# A nanobody against HPr, side chain by side chain

The surface this nanobody covers on the phosphocarrier protein HPr consists of an exposed β-strand edge, a short helix beside it and the adjoining loops. The binder's CDR3 runs along the strand, while its other loops and part of its framework lie over the helix. Every structure and binding outcome here is a computational prediction, and none comes from an experiment.

Target sequence: MKIRLNDSTDATEIVSIANRFKNCDIDAQFGRYVIDLKSILGVLSFGLPKDIDINIMGPEIDIEIFNKAIKKWRV

Starting nanobody: EVQLVESGGGLVQPGGSLRLSCAASGFTSNIIVYGWFRQAPGQEREFVALIAVSNGATDYSDSAKGRFTISRDNAKNTVYLQMNSLKPEDTGVYFCAAVGGRERGDLIRLEVYWGQGTQVTVSS

Predicted starting complex, target first:
Amino acid sequence: MKIRLNDSTDATEIVSIANRFKNCDIDAQFGRYVIDLKSILGVLSFGLPKDIDINIMGPEIDIEIFNKAIKKWRV
Amino acid sequence: EVQLVESGGGLVQPGGSLRLSCAASGFTSNIIVYGWFRQAPGQEREFVALIAVSNGATDYSDSAKGRFTISRDNAKNTVYLQMNSLKPEDTGVYFCAAVGGRERGDLIRLEVYWGQGTQVTVSS
Repeated sequence: MKIRLNDSTDATEIVSIANRFKNCDIDAQFGRYVIDLKSILGVLSFGLPKDIDINIMGPEIDIEIFNKAIKKWRV
Repeated sequence: EVQLVESGGGLVQPGGSLRLSCAASGFTSNIIVYGWFRQAPGQEREFVALIAVSNGATDYSDSAKGRFTISRDNAKNTVYLQMNSLKPEDTGVYFCAAVGGRERGDLIRLEVYWGQGTQVTVSS
């Protein structure tokens, strides 16, 4: 899923959401760079605003809930 | 591995100033960002400031803007946080952090490294 984060407020919110999913591995990728979406400094290190690819692995129900929770940033 | 050691914390009166230092050692050549975070008792760790290694670009939390300044001495691998106009709500443990990349096949995996923290107390 591709999303757009505009500023540190967006980053703080999505990182907070990601940290609620303890049974999931959630990666954010920009180009060749990959970071854990649960890490606020990692997300900010991409340099916002940025379009970022999100990859989640975990239980199917958690993936569905997570994807709905981040839908507002979807591009 | 990167090791981060903070210093410069202490007790200061409201309206005062402190300068925190973060000495980075180890494999620092792959670090792309340094940052400062803080944590008050019973609260989650919150972002304060960051500085990009490549171009020196900075970003700040709303609570830090206009009062705090992040800077870096490239020659010493040292990052600073100048804190002015301190308030009691700035009290907490301040952590230095760094983001570094390592190649993993065709990708570069970014990892975050943390210091042990330095206490800042703003009280009369």

Residues are numbered sequentially along each chain, without an antibody numbering scheme. All changes are in the binder, and each candidate is built on and compared with the parent sequence, the best design up to that point.

## CDR3 and the strand edge

Would p.Ala97Gln/p.Leu110Asn leave the nanobody binding HPr any differently?

Result: Yes, it is predicted to bind far more weakly.

In the parent, Leu110 rests against target Tyr33, Val34 and Ile35 and pairs its backbone with that of Val34, while Ala97 grazes target Leu41. With polar amides at both sites, no reliable complex emerges, and either change could be responsible.

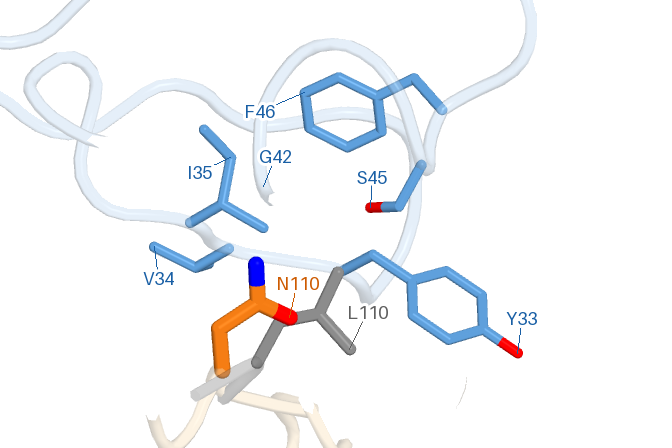
The p.Leu110Asn change near target Tyr33, Val34 and Ile35, with the old side chain gray, the new one orange and target residues blue. These views use one predicted model apiece and draw its polar contacts as dashes; the text counts only contacts that most of the models share.

Could p.Arg109Gly/p.Leu110Val/p.Glu111Arg/p.Val112Thr weaken the interaction?

Result: Yes, a large loss is predicted.

This rewrite of CDR3 removes the arginine that forms a salt bridge with target Asp27 and shortens Leu110. It also replaces Glu111 and Val112, which only brush HPr. The binder cannot be placed with confidence, so the new contacts are unknown.

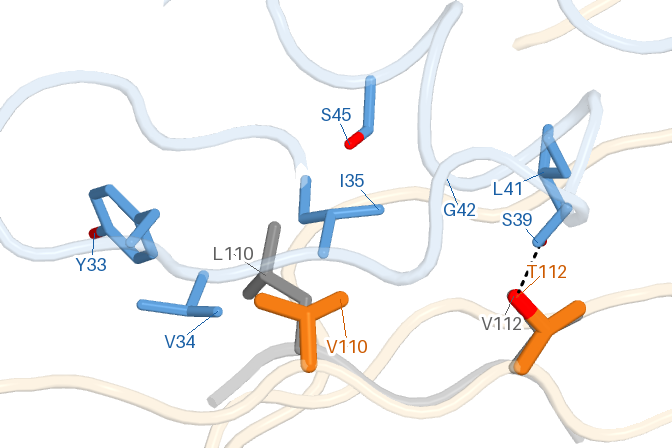
The p.Leu110Val/p.Val112Thr changes beside target Tyr33, Ile35, Ser39 and Leu41.

Does p.Ile108Leu make the nanobody bind better?

Result: No, modelled binding is worse.

Both residues lie against target Arg32 and Tyr33 and hydrogen-bond, backbone to backbone, with target Arg32 and Val34. The contacts therefore do not explain the loss. One possibility is that β-branched isoleucine better supports the extended shape that strand pairing requires.

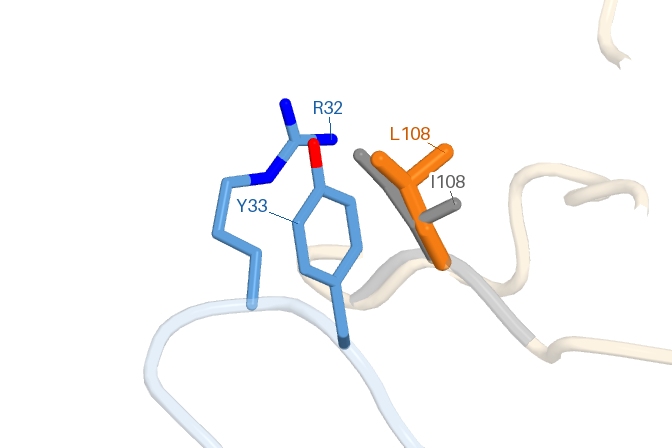
The p.Ile108Leu change beside target Arg32 and Tyr33.

Would one anticipate p.Leu110Lys binding less well than the parent sequence?

Result: Yes, far weaker binding is predicted.

Lysine brings a charge to where leucine meets the ring of target Tyr33 and the hydrocarbon of target Ile35. No dependable binding arrangement is found, plausibly because shielding that charge from water is costly.

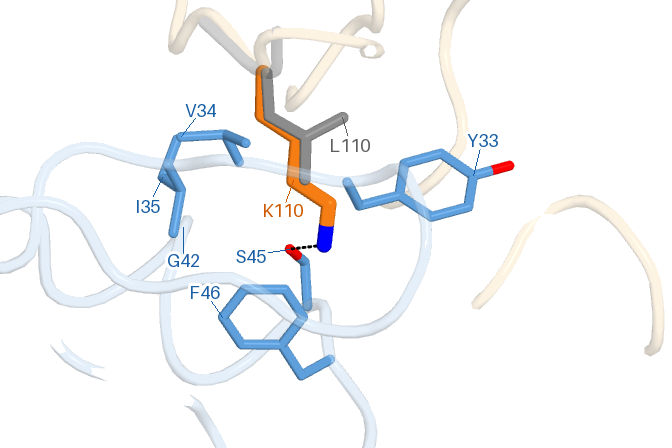
The p.Leu110Lys change among target Tyr33, Ile35 and Phe46.

## Where strand meets helix

True or false: with p.Leu50Ile/p.Val112Leu, the nanobody no longer binds as well as its parent?

Result: True, it is predicted to bind less well.

The longer Leu112 settles against target Ser39 and Leu41, which valine only skims, and framework Phe47 picks up target Ser8. In CDR2, however, Ile50 keeps target Leu44 but loses Leu41. That loss may outweigh the gains, though neither change is tested alone.

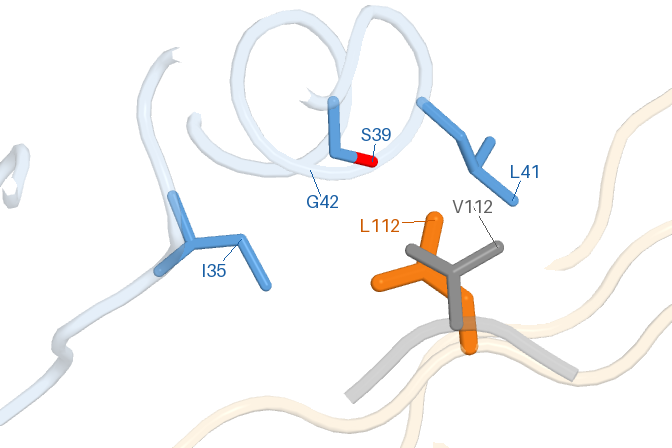
The p.Val112Leu change near target Ser39 and Leu41.

How does p.Leu110Asp bind compared with the parent sequence?

Result: Its computed binding is far weaker.

Aspartate is short, charged and strongly hydrated, an unlikely substitute for leucine against target Tyr33 and Ile35. As with lysine, no trustworthy complex appears. Losses with both charges suggest that this spot prefers a nonpolar side chain.

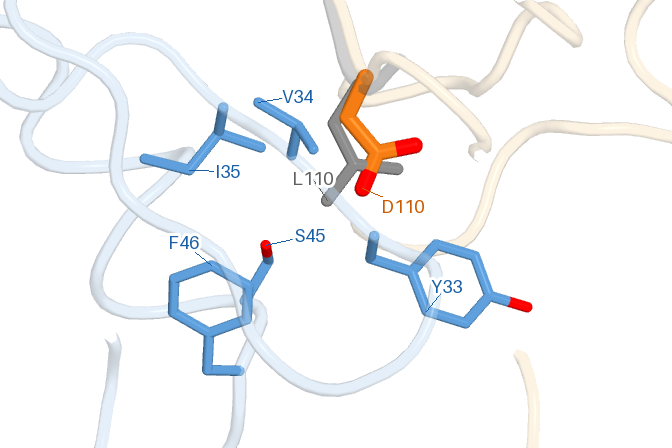
The p.Leu110Asp change facing target Tyr33, Val34 and Ile35.

Would p.Glu103Arg/p.Val112Glu leave binding any different?

Result: No, predicted binding is essentially the same.

Glu112 gains a hydrogen bond to target Ser39, which valine's side chain cannot make. Meanwhile, Arg103 gives up glutamate's faint contact with target Arg32, and Leu50 slips off target Leu41. These effects may cancel, and the starting design remains the parent.

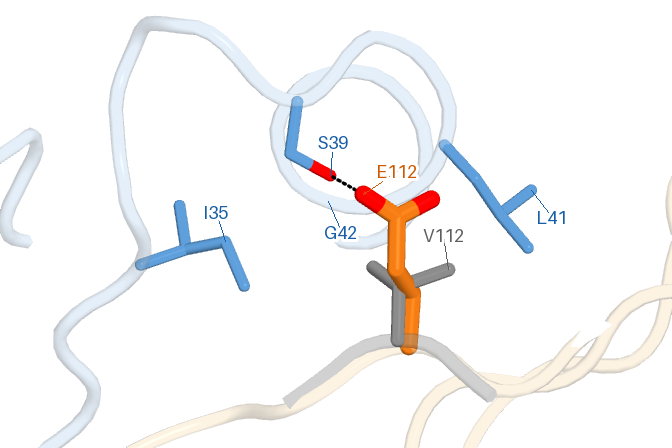
The p.Val112Glu change near target Ser39 and Leu41.

Could p.Arg109Lys/p.Val112His weaken the interaction?

Result: Yes, it is expected to weaken it greatly.

Lysine keeps the positive charge but lacks the reach and flat guanidinium group that Arg109 offers target Asp27. Histidine adds a ring where Val112 sits close to the target helix. With no convincing model of the complex, either could be the cause.

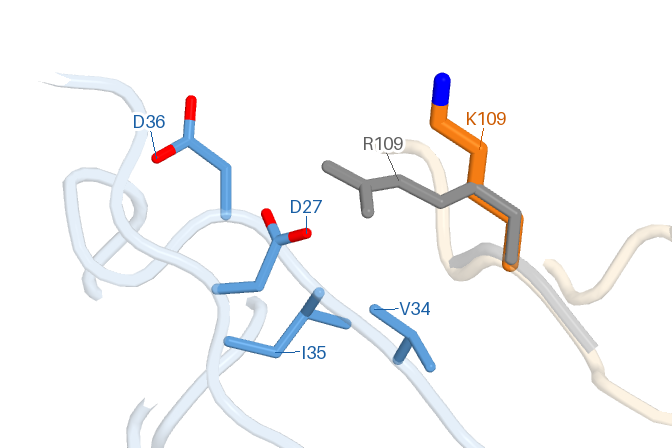
The p.Arg109Lys change near target Asp27 and Val34.

## Around the helix and the flanking loops

Does p.Ala52Phe improve binding?

Result: Yes, predicted binding goes up, and this candidate becomes the parent sequence.

Ala52 in CDR2 makes no lasting contact with HPr. Phenylalanine reaches target Ser45 and Gly47 at the end of the helix, and Leu110 gains contact with target Phe46. Glycine leaves its backbone exposed, which probably gives the flat ring a surface to lie on.

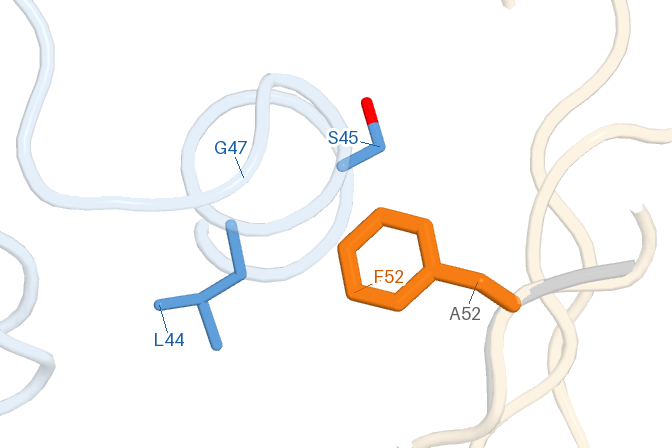
The p.Ala52Phe change beside target Leu44, Ser45 and Gly47.

Would one anticipate p.Asp106Tyr/p.Leu107Gly binding less well than this parent?

Result: Yes, weaker binding is predicted.

The backbone hydrogen bond from position 106 to target Arg32 disappears. Leu107 covers target Arg32 and Val34, whereas glycine hardly reaches Arg32, and Leu110 also loses its packing against target Val34. A new salt bridge from Glu103 to target Arg32 apparently cannot compensate.

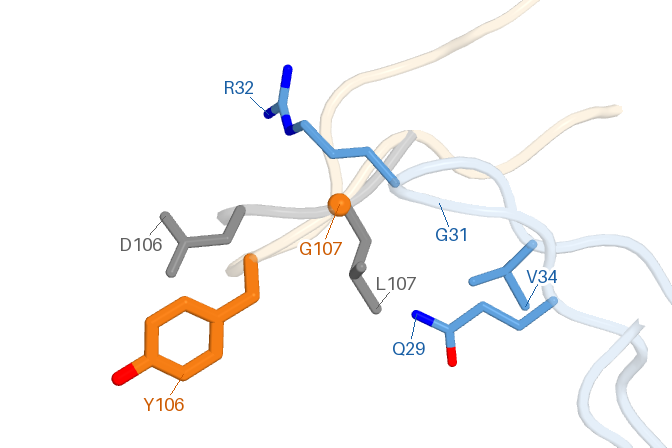
The p.Asp106Tyr/p.Leu107Gly changes near target Gln29, Arg32 and Val34.

True or false: with p.Ala97Trp, the nanobody no longer binds as well?

Result: True, modelled binding is far weaker.

At the base of CDR3, tryptophan presses on target Leu41, which alanine scarcely reaches. Binder Val112 and Trp114 join it, but binder Val33 and Leu50 lose their hold on that leucine. The bulky indole seems to disturb the existing fit around the helix.

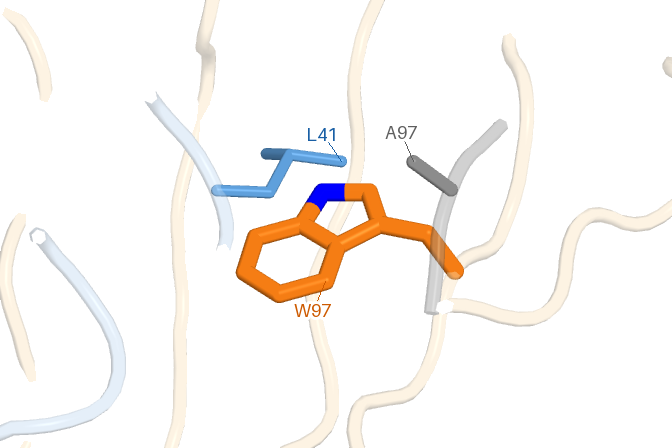
The p.Ala97Trp change beside target Leu41.

How does p.Leu107His/p.Leu110Arg bind compared with the parent sequence?

Result: It is predicted to bind more weakly.

His107 stays against target Arg32 and Val34 and adds a hydrogen bond to target Gln29. Arg110 keeps the backbone pairing, lies along target Tyr33 and Ile35 and hydrogen-bonds to target Ser45, but gives up packing with target Val34 and Phe46. The new bonds may not repay the cost of taking polar groups out of water.

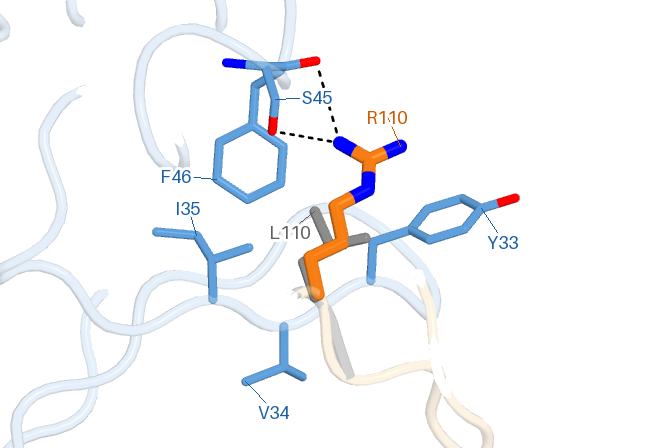
The p.Leu110Arg change among target Tyr33, Ile35 and Ser45.

Would p.Ala57Arg/p.Ala97Val/p.Leu107Val/p.Val112Glu leave the nanobody binding any differently?

Result: Yes, more strongly by prediction, and all four changes are carried forward.

In CDR2, Arg57 reaches a loop that alanine does not, lying against target Gly47 and hydrogen-bonding to the backbone of target Leu48. Val97 meets target Leu41 with much less bulk than tryptophan. Glu112 touches the same leucine and bonds to target Ser39, while Val107 keeps target Val34 but releases Arg32.

Elsewhere, binder Phe47, Glu103 and Trp114 engage target Ser8, Arg32 and Leu41, respectively. Val33 and Leu50 leave target Leu41, and Leu110 loses its packing against target Val34. Because the Val33 and Leu50 losses also occur with Trp97, they are unlikely to explain that earlier result by themselves. No single change can take the credit here.

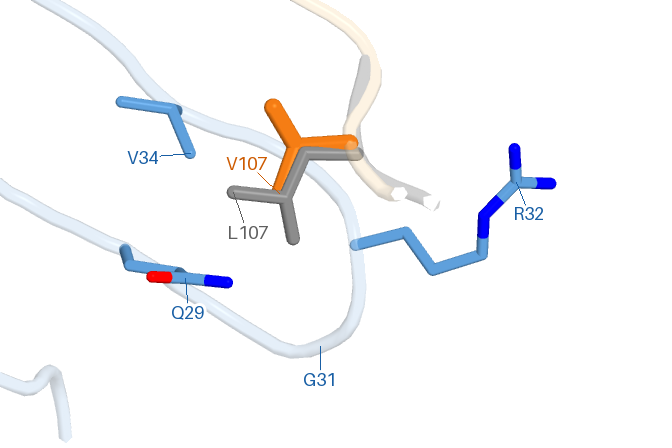
The p.Leu107Val change near target Arg32 and Val34.

Could p.Asp106Glu/p.Glu112Ser weaken the interaction?

Result: Unlikely; it is predicted to strengthen it, and both changes join the parent sequence.

Glu106 retains the backbone hydrogen bond to target Arg32, and Ser112 still bonds to target Ser39 and touches Leu41. The unchanged contacts leave the gain unexplained, although a small, neutral hydroxyl may sit more comfortably beside leucine than a carboxylate does.

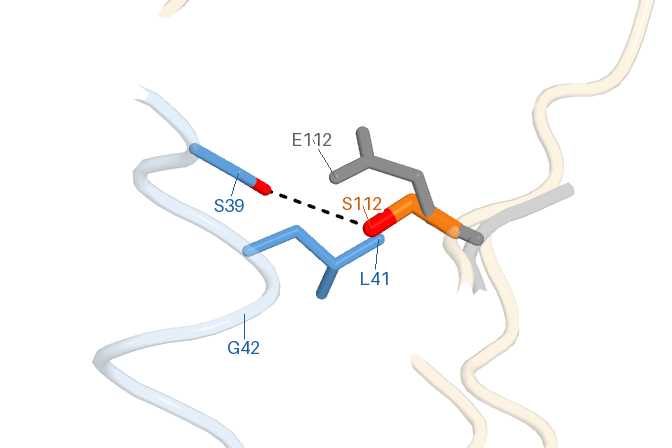
The p.Glu112Ser change beside target Ser39, Leu41 and Gly42.

## The CDR2 rim and the CDR3 strand

Does p.Asp59Asn make the nanobody bind better?

Result: No, computed binding is worse.

Asp59 lightly brushes target Gly47 and Leu48. Asparagine makes no stable contact, and binder Arg57 stops resting on target Gly47. Perhaps the negative charge helps hold that arginine in position.

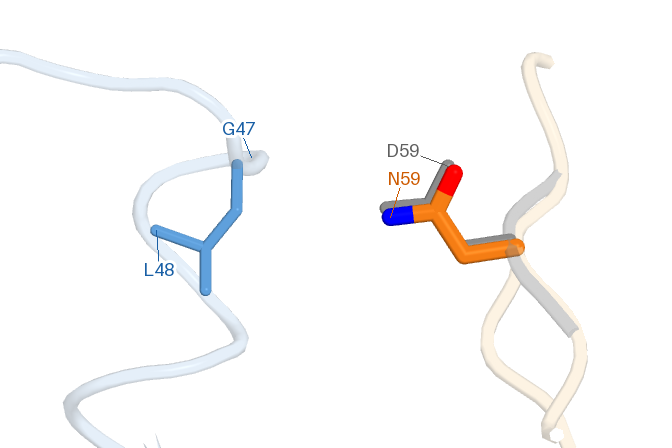
The p.Asp59Asn change near target Gly47 and Leu48.

Would one anticipate p.Arg109Leu/p.Leu110Trp binding less well than the parent?

Result: Yes, much weaker binding is predicted.

Leu109 touches target Val34 but cannot form the salt bridge to target Asp27. Trp110 keeps leucine's contacts and extends to target Ser45 and Phe46, while Ser112 loses both target Ser39 and Leu41. The extra nonpolar contact appears to be a poor trade.

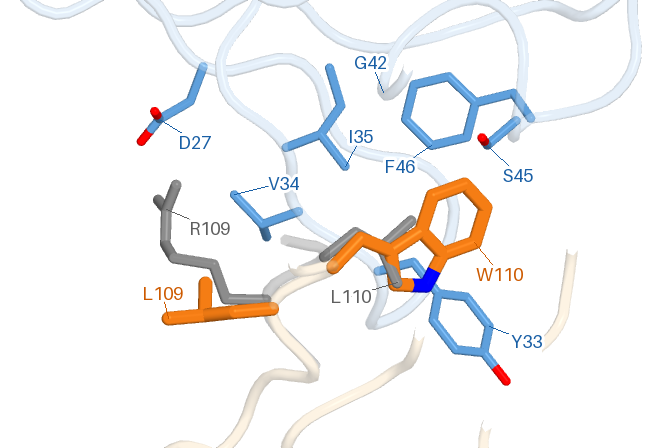
The p.Arg109Leu/p.Leu110Trp changes with target Asp27, Tyr33, Val34 and Phe46.

True or false: with p.Arg109Trp/p.Leu110Tyr, the nanobody no longer binds as well?

Result: True, it is predicted to bind far less well.

Trp109 lies against target Asp27 and Val34 but offers no countercharge. Tyr110 also spreads onto target Ser45 and Phe46, and Ser112 again loses its bond to target Ser39. The missing salt bridge, a large ring displacing CDR3, or both could account for this.

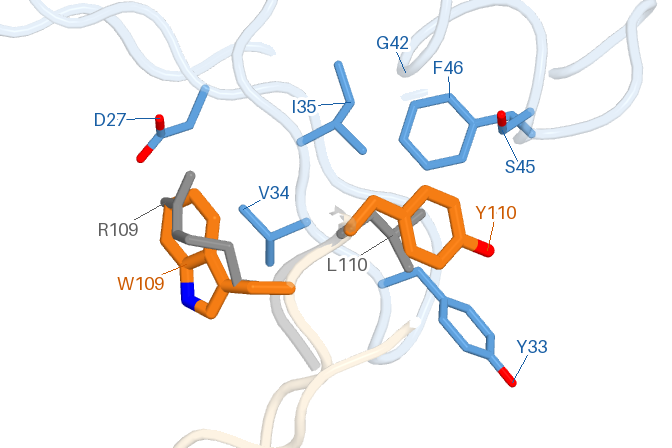
The p.Arg109Trp/p.Leu110Tyr changes with target Asp27, Val34, Ser45 and Phe46.

## The whole interface

The best design carries p.Ala52Phe/p.Ala57Arg/p.Ala97Val/p.Asp106Glu/p.Leu107Val/p.Val112Ser. It is predicted to bind far better than the starting nanobody, and its interface is modelled with confidence.

Final sequence: EVQLVESGGGLVQPGGSLRLSCAASGFTSNIIVYGWFRQAPGQEREFVALIFVSNGRTDYSDSAKGRFTISRDNAKNTVYLQMNSLKPEDTGVYFCVAVGGRERGEVIRLESYWGQGTQVTVSS

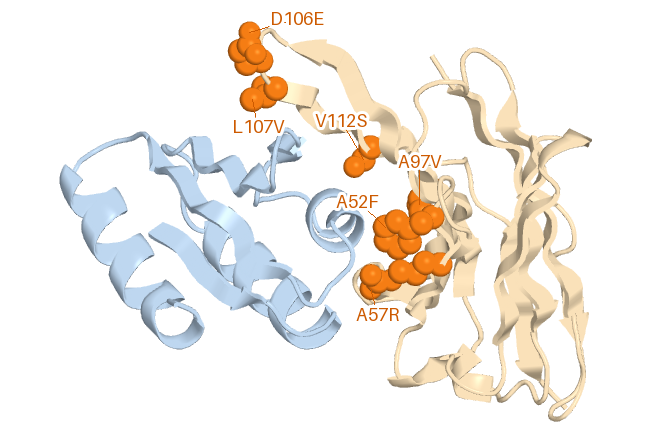
The final complex, with HPr pale blue, the binder pale orange and side chains that differ from the start as orange spheres.

Along HPr's strand, the predictions favor backbone pairing through binder Ile108 and Leu110, with isoleucine preferred at 108 and a medium-sized aliphatic side chain at 110. They also favor keeping Arg109 opposite target Asp27, although it is only ever replaced alongside other changes.

Over the helix, they favor nonpolar cover for target Leu41 and Leu44, supplied by binder Phe37, Phe47, Leu50, Val97, Val99 and Trp114. A phenyl ring at binder position 52 is the one gain traced to a single change. Arg57 reaching the target backbone and a small hydrogen-bonding residue at 112 are favored as parts of combinations.

The predictions argue against charge at binder position 110, tryptophan at 97 and neutralizing Asp59. They also disfavor combining large rings at 110 with the loss of Arg109, even though those rings touch more of the target.